# A nanobody against a Streptomyces DUF1871 family protein

The starting design is a nanobody that sits across two stretches of its target, a DUF1871 family protein from Streptomyces.

Target sequence: MTVVPEAYEDGLRRLLNEWDPLDVAEDVQDEYDCMLGHLFLLLRTGADQARIAGYLRDDLTHHFRLDPRFLGTESMAARLRAWWDGAASHHDA

Starting nanobody: EVQLVESGGGLVQPGGSLRLSCAASGFTFSRRPMSWVRQAPGKGLEWVATINNDSTVIYYVDSVKGRFTISRDNAKKSLYLQMNSLRAEDTAVYYCARVLVLLSDSGIRHILVHRGQGTLVTVSS

Computed backbone of the complex, before any changes:
């Protein structure tokens, strides 16, 4: 189990809930928590937008059974990348 | 509160055109796939057209391909359906809808999440 540091956990959860591919975020805030560990690892290890988008597509397909073509995975990957770059620049080394 | 408000329906002759509009509020419109769904008298719902968040992926039911165009303006939180070459079988109440698009081996499958009150389109001589 990958532990996500508190400094990043709330931000990642917020981005995932804003994206909300299952359209459930009004009712629940932890539906996408299963994705936090893997996304943190991808971001921390410098995965590019294409690799992040690939993970999002795979998870939507196999975990959530949604059609990823309609869910903006490229733009969401870019948002995660940009958020990480900003968040990493604001934290102590 | 989620709201979807359709407009632009009316009576039109066969071969005519209409443009439907939908104003959305209460959710992040720019991140949602959206659909036009119609219900003809005495029939069930039919998914007419679906568009992803940035308009790069679009679905149409075969009966409207080449005649209807779905579009969206994310800055205005608006969804549109341009309907050309209208036929009597296009007569229906048209709904703007938030949808989930499921994986399907046999085509495209939707789940309706929210819809508006609808706007009536009547195509008649």
């Amino acid at each position: 189990m990958t532990v996500v540091p508190e400094a990043y956990e709330d931000g990642l959860r917020r981005l995932l809930n804003e994206w909300d591919p299952l359209d459930v975020a009004e009712d629940v805030q932890d539906e996408y928590d299963c994705m936090l560990g893997h996304l943190f690892l991808l971001l921390r290890t410098g995965a590019d937008q294409a690799r992040i988008a690939g993970y999002l597509r795979d998870d939507l397909t196999h975990h959530f059974r949604l059609d990823p073509r309609f869910l903006g995975t490229e733009s969401m990957a870019a948002r995660l990348r940009a958020w990480w770059d900003g968040a990493a620049s604001h934290h102590d080394a | 509160e989620v709201q979807l408000v359709e407009s632009g329906g009316g009576l039109v002759q066969p071969g005519g055109s209409l443009r439907l509009s939908c104003a959305a509020s209460g959710f992040t419109f720019s991140r949602r796939p959206m659909s036009w769904v119609r219900q003809a008298p005495g029939k069930g719902l039919e998914w007419v057209a679906t568009i992803n968040n940035d308009s790069t992926v679009i679905y149409y039911v075969d009966s409207v391909k080449g005649r209807f165009t779905i579009s969206r303006d994310n800055a205005k939180k608006s969804l549109y359906l341009q309907m050309n070459s209208l036929r009597a079988e296009d007569t229906a109440v048209y709904y703007c809808a938030r949808v989930l698009v499921l994986l399907s081996d046999s085509g495209i499958r939707h789940i309706l999440v929210h819809r508006g009150q609808g706007t009536l389109v009547t195509v008649s001589s």

All three binding loops (CDRs) gather around target Phe70. CDR3 also pairs with the backbone of target Arg65 and Asp67, while binder Arg32 and Arg98 meet an acidic target loop containing Asp20 and Asp23. Numbering is sequential along each chain, without an antibody scheme.

The structures are computed, so every binding effect is a prediction rather than a measurement. Each variant is built from, and compared with, the incumbent, the best design so far.

## 1. P33K/N52M

Binder Pro33 (CDR1) rests on target Phe70 and Leu71; binder Asn52 (CDR2) touches Phe70 and hydrogen-bonds to the target's Arg69 backbone. What would you expect P33K/N52M to do to binding?

Probably weaken it greatly: no reliable binding pose emerges. Longer side chains may crowd Phe70, though neither mutation is tested alone.

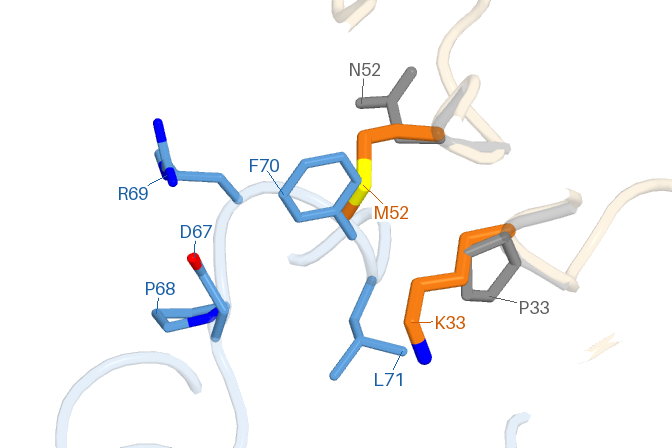
P33K/N52M overlaid on the earlier pose near target Phe70 and Leu71, with old side chains gray, new ones orange and target residues blue. The close-ups each come from a single predicted structure, whose polar contacts are dashed; only those that persist from model to model count as bonds in the text.

## 2. R32T/L102N

Binder Arg32 (CDR1) hydrogen-bonds to the backbone of target Trp19 and Asp20; binder Leu102 (CDR3) grazes target Arg65, Leu66 and Asp67. True or false: R32T/L102N and the incumbent bind about equally?

False; predicted binding is far worse, and the nanobody cannot be placed confidently. Threonine lacks arginine's reach and charge, which may matter beside an acidic loop, but L102N could contribute.

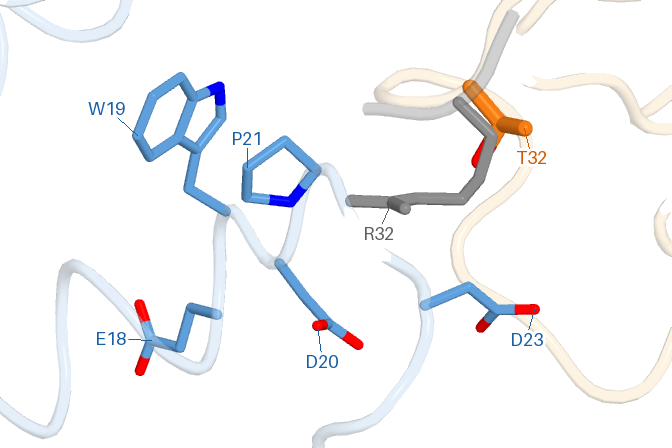
R32T beside target Trp19, Asp20 and Asp23.

## 3. L100V

Binder Leu100 (CDR3) lies against target Leu22. What is the binding outcome of L100V?

No meaningful shift is predicted, and leucine stays. The shorter valine only brushes Leu22 and its neighbors, suggesting that close packing here is dispensable.

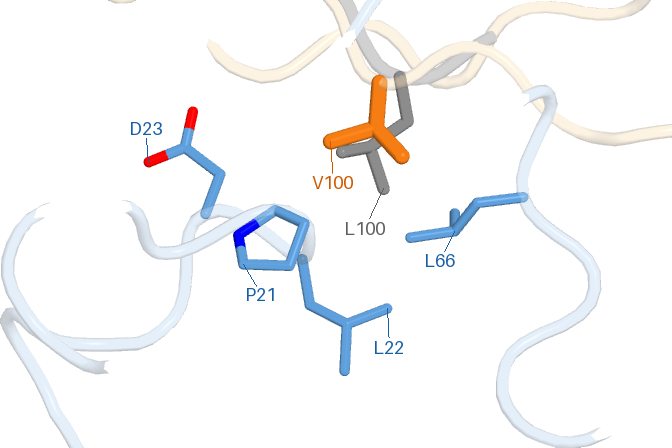
L100V among target Pro21, Leu22, Asp23 and Leu66.

## 4. P33I

Binder Pro33 contacts target Phe70 and Leu71. Is P33I affinity-enhancing, affinity-reducing or neutral?

Affinity-enhancing in the model, making this the incumbent. Ile33 keeps only the Phe70 contact. Binder Arg32 gains a salt bridge to target Asp23, and binder Arg31 a hydrogen bond to the target's Glu18 backbone, although other hydrogen bonds disappear. Isoleucine may suit the aromatic ring while letting CDR1 settle differently.

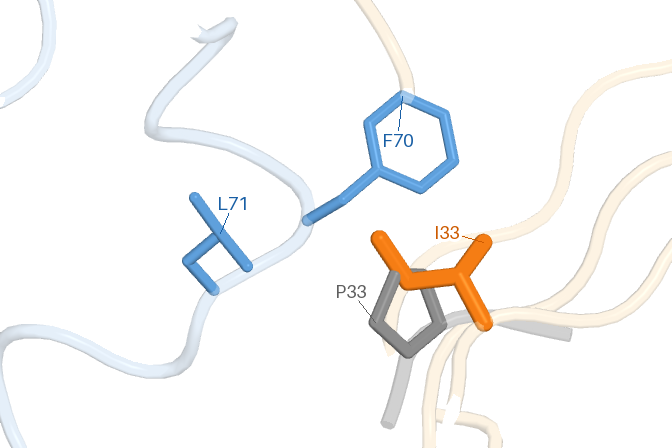
P33I beside target Phe70 and Leu71.

## 5. R31N/L102Y

Binder Arg31 (CDR1) bonds to target Glu18 but lies near the like-charged target Arg79; binder Leu102 skims the surface. Would dropping R31N/L102Y mean missing a better binder?

No, drop it; predicted binding declines. Asn31 keeps the Glu18 bond and Tyr102 presses against target Arg65 and Leu66, so the contacts do not explain the loss.

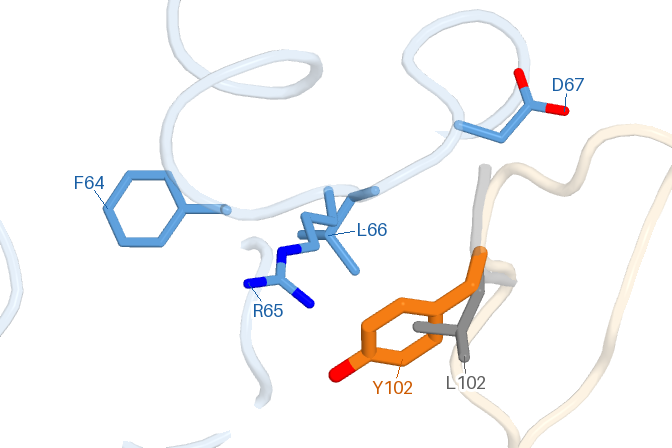
L102Y beside target Arg65, Leu66 and Asp67.

## 6. L102Y

Binder Leu102 lightly touches target Arg65, Leu66 and Asp67. What would you expect from L102Y alone?

Much weaker predicted binding, although tyrosine again adds contact with Arg65 and Leu66. The ring may strain CDR3. The milder loss in variant 5 hints that R31N helps in that setting.

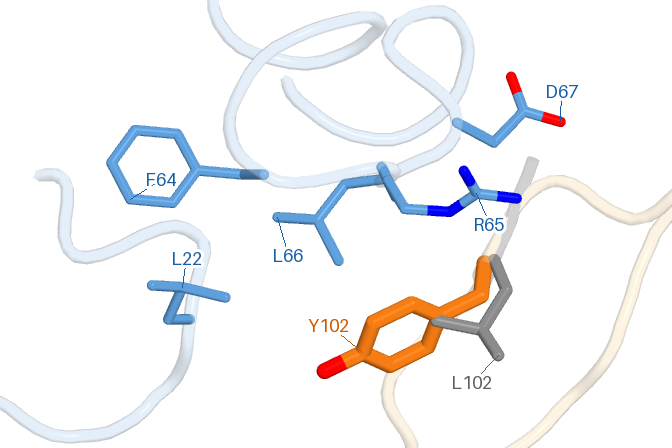
L102Y with target Leu22, Arg65 and Leu66.

## 7. R31K/V57T

Binder Arg31 bonds to target Glu18, and binder Val57 (CDR2) rests on target Arg69 and Phe70. True or false: R31K/V57T binds about as well as the incumbent?

True, by prediction, so the incumbent stands. Lys31 scarcely reaches Glu18, while Thr57 adds a hydrogen bond to the Arg69 backbone. The effects could be small or could cancel.

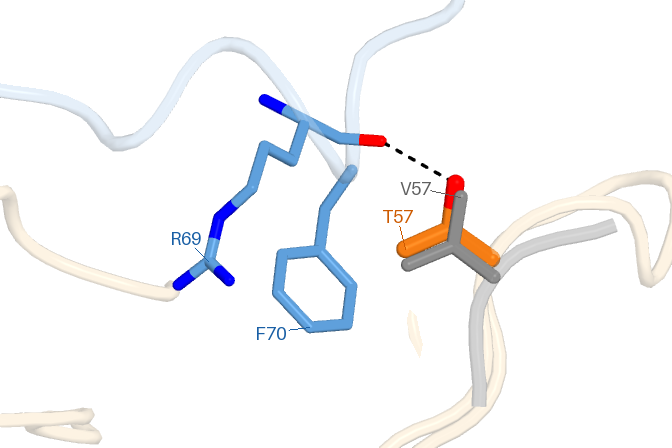
V57T beside target Arg69 and Phe70.

## 8. V57T

Binder Val57 sits against target Arg69 and Phe70. What comes of V57T alone?

No meaningful shift in modeled binding, and it is set aside. Threonine, shaped like valine, keeps the packing and bonds to the Arg69 backbone. That bond may only repay the cost of taking its hydroxyl out of water.

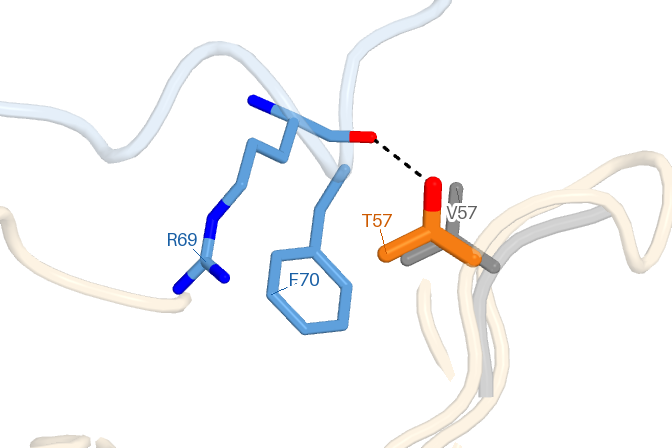
V57T with target Arg69 and Phe70.

## 9. T50Y/V57T

Binder Thr50 and Val57, both in CDR2, touch target Phe70. How would you classify T50Y/V57T: enhancing, reducing or neutral?

Strongly affinity-reducing in the prediction, with no dependable pose. Since V57T alone is neutral, T50Y is the likely cause, perhaps because its ring cannot fit beside Phe70.

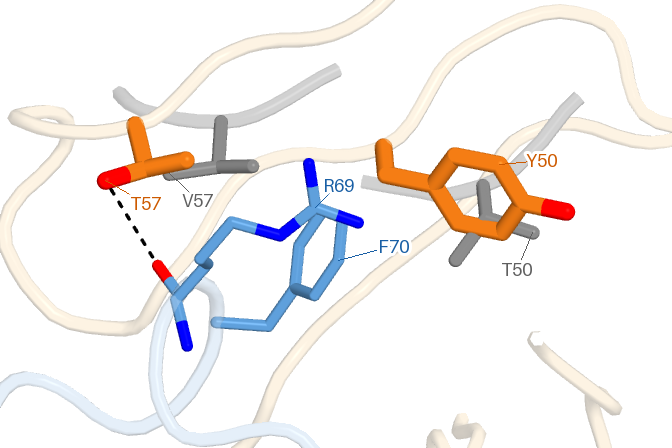
T50Y/V57T near target Arg69 and Phe70.

## 10. R31K

Binder Arg31 leans on target Glu18 and bonds to its backbone. Would skipping R31K mean missing a better binder?

No, it is predicted to bind about the same and is not kept. Lys31 retains the bond here, which suggests that arginine's particular head group is unnecessary.

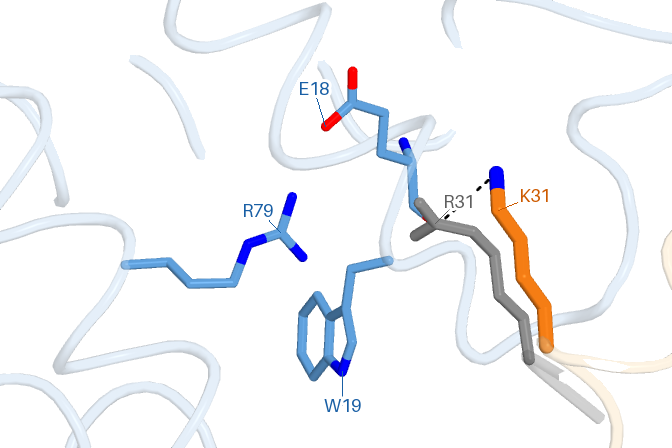
R31K near target Glu18, Trp19 and Arg79.

## 11. R32L/L102I

Binder Arg32 forms salt bridges with target Asp20 and Asp23; binder Leu102 grazes target Arg65 through Asp67. What is the outcome of R32L/L102I?

A predicted reduction. Leu32 hardly meets Asp23, and Ile102 remains peripheral. The lost salt bridges are the likeliest reason, though the mutations are not separated.

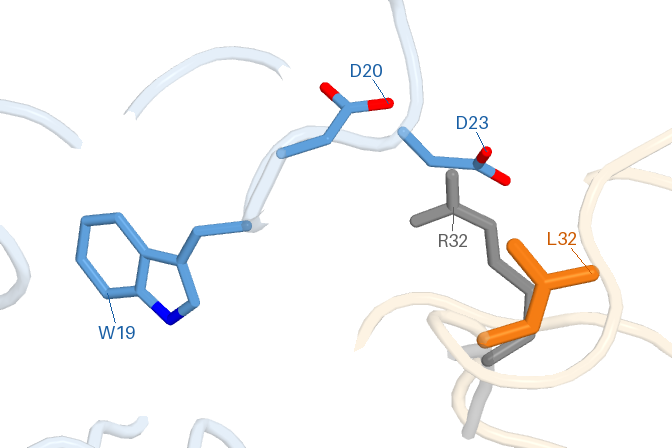
R32L beside target Trp19, Asp20 and Asp23.

## 12. L102F/L103R

Next to the loosely engaged Leu102, binder Leu103 (CDR3) touches target Thr61 and pairs with the target's Arg65 backbone. True or false: L102F/L103R matches the incumbent?

False; computed binding is far worse. Arg103 keeps both contacts, and Phe102 settles against target Arg65 and Leu66. An aromatic ring at 102 may again be costly, as may a positive charge near Arg65.

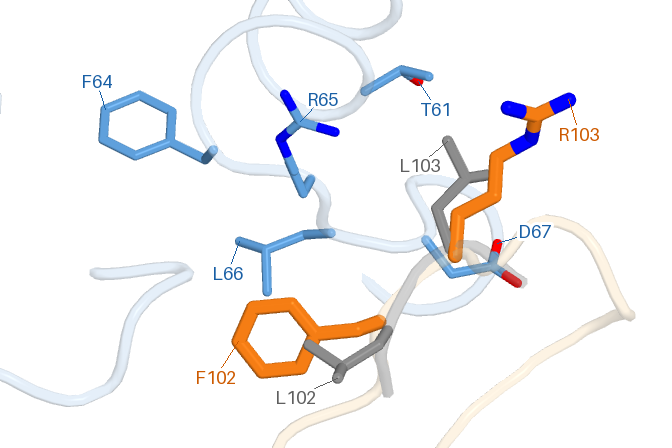
L102F/L103R near target Thr61, Arg65 and Leu66.

## 13. N52F/V101W

Binder Asn52 and Val101 (CDR3) both touch target Phe70, and Val101 pairs with the target's Asp67 backbone. What should N52F/V101W do to binding?

Probably weaken it sharply, as the model finds no convincing pose. Either large ring might overfill the space around Phe70.

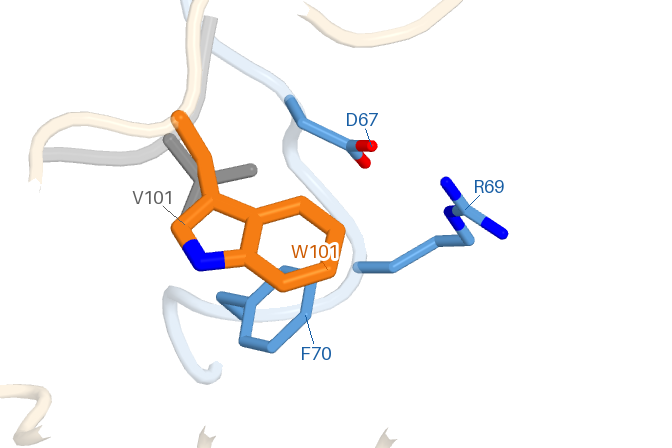
V101W overlaid on the earlier pose near target Asp67, Arg69 and Phe70.

## 14. R31N/L103I

Binder Arg31 bonds to target Glu18 near target Arg79; binder Leu103 meets target Thr61 and Arg65. Is R31N/L103I enhancing, reducing or neutral?

Predicted to enhance affinity, it becomes the incumbent. Asn31 keeps the Glu18 bond without a positive charge near Arg79. Ile103 keeps its backbone pairing and adds packing against target Arg65 and Asp67. Less repulsion, a closer fit or both could be responsible.

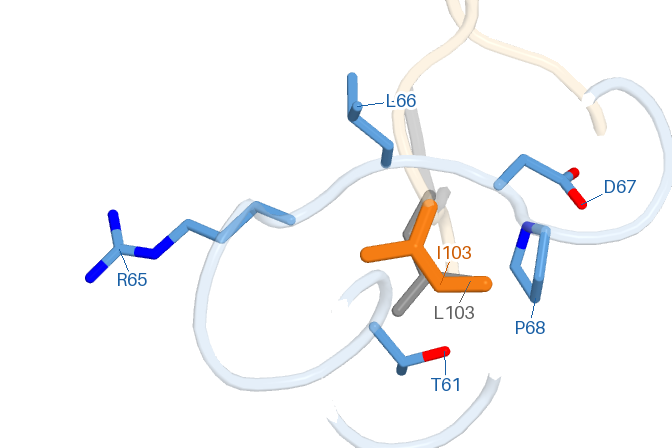
L103I among target Thr61, Arg65 and Asp67.

## 15. N52M/V101K

Binder Asn52 touches target Phe70, and binder Val101 lies against target Asp67 and Phe70. Would discarding N52M/V101K lose a better binder?

No; predicted binding falls steeply, leaving the pose uncertain. Burying lysine's charge may cost more than nearby Asp67 can repay, and methionine may also fit poorly.

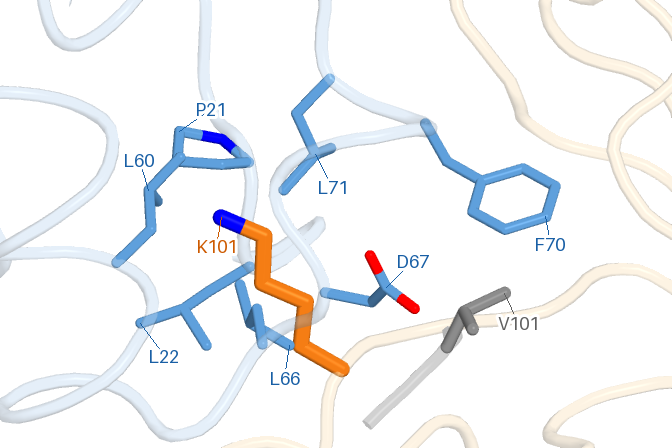
V101K overlaid on the earlier pose near target Leu66, Asp67 and Phe70.

## 16. R32Y/R98Y

Binder Arg32 and Arg98 (CDR3) form salt bridges with target Asp23, and Arg32 also with target Asp20. What would you expect of R32Y/R98Y?

Far weaker predicted binding, with no trustworthy pose. Neutral tyrosines presumably leave the acidic loop without its charge partners.

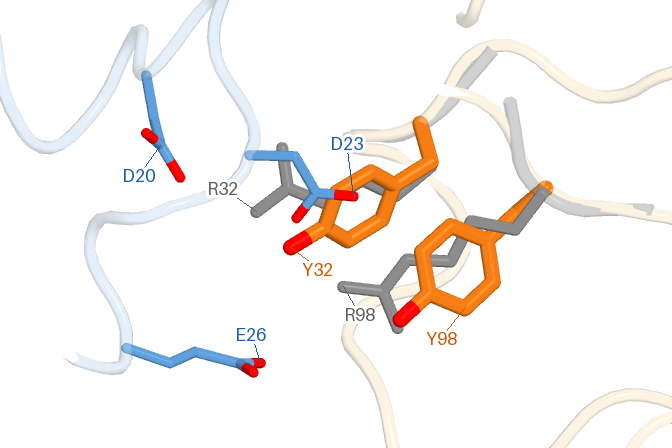
R32Y/R98Y overlaid on the earlier pose near target Asp20, Asp23 and Glu26.

## 17. V57T/I111R

Binder Val57 touches target Arg69 and Phe70; binder Ile111 (CDR3) makes no lasting target contact. True or false: V57T/I111R and the incumbent bind about equally?

False; the variant is predicted to bind better and becomes the incumbent. Thr57 bonds to the Arg69 backbone, and binder Arg98 gains a salt bridge to target Glu26. V57T was neutral earlier, which points toward Arg111. Lacking steady contact itself, it may reposition CDR3 or attract the acidic target from a distance.

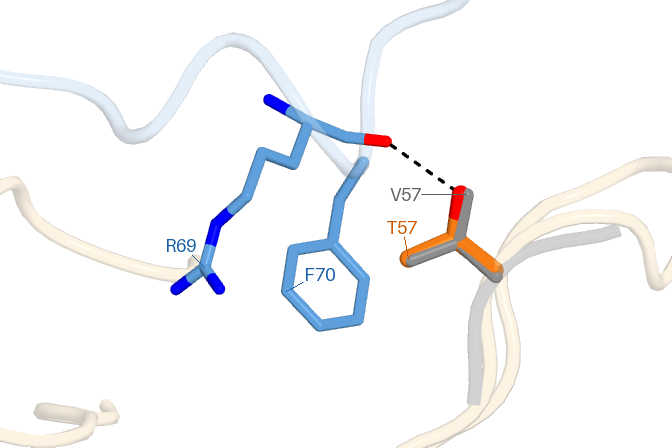
V57T against target Arg69 and Phe70.

## 18. L102Y/V113T

Binder Leu102 grazes target Arg65 through Asp67, and binder Val113 (CDR3) brushes target Asp23. What is the outcome of L102Y/V113T?

A large predicted reduction. Tyr102 lies against Arg65 and Leu66, and Thr113 hydrogen-bonds to Asp23, while binder Arg32 loses its packing there. Tyrosine, harmful alone earlier, is the main suspect.

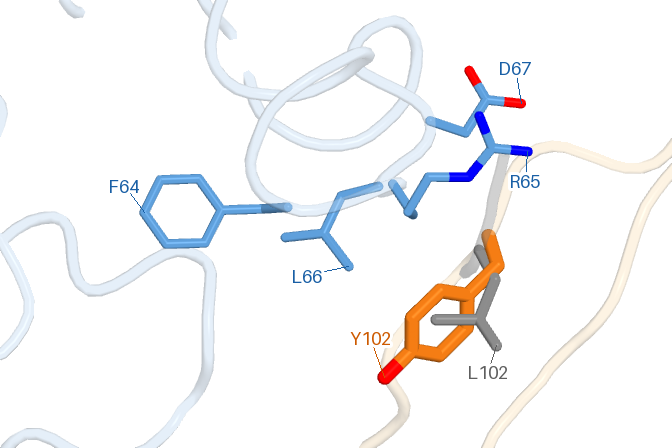
L102Y near target Phe64, Arg65 and Leu66.

## What this target wants

Variant 17 is the overall best. It carries R31N/P33I/V57T/L103I/I111R and is predicted to bind far better than the start.

Final nanobody: EVQLVESGGGLVQPGGSLRLSCAASGFTFSNRIMSWVRQAPGKGLEWVATINNDSTTIYYVDSVKGRFTISRDNAKKSLYLQMNSLRAEDTAVYYCARVLVLISDSGIRHRLVHRGQGTLVTVSS

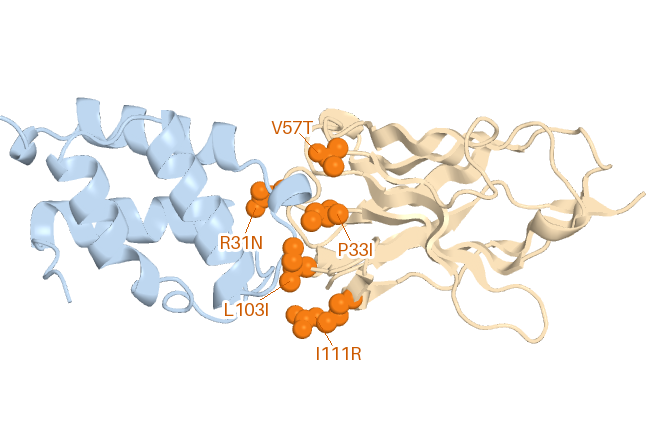
The final complex, with the target pale blue, the binder pale orange and side chains that differ from the start as orange spheres.

The predictions favor modestly sized, uncharged side chains around target Phe70: binder Ile33, Thr50, Asn52, Thr57, Val101 and Ile108. They favor binder Arg32 and Arg98 facing target Asp20, Asp23 and Glu26. Binder Val101 and Ile103 hold CDR3 to the target backbone, while Leu100 covers target Leu22 and Leu66. A neutral hydrogen-bonding residue at binder position 31 and arginine at 111 also appear helpful, though neither is tested alone.

The predictions argue against bulky or charged replacements around Phe70, removal of the salt-bridging arginines, and aromatic rings at binder position 102, where added contact consistently accompanies weaker modeled binding.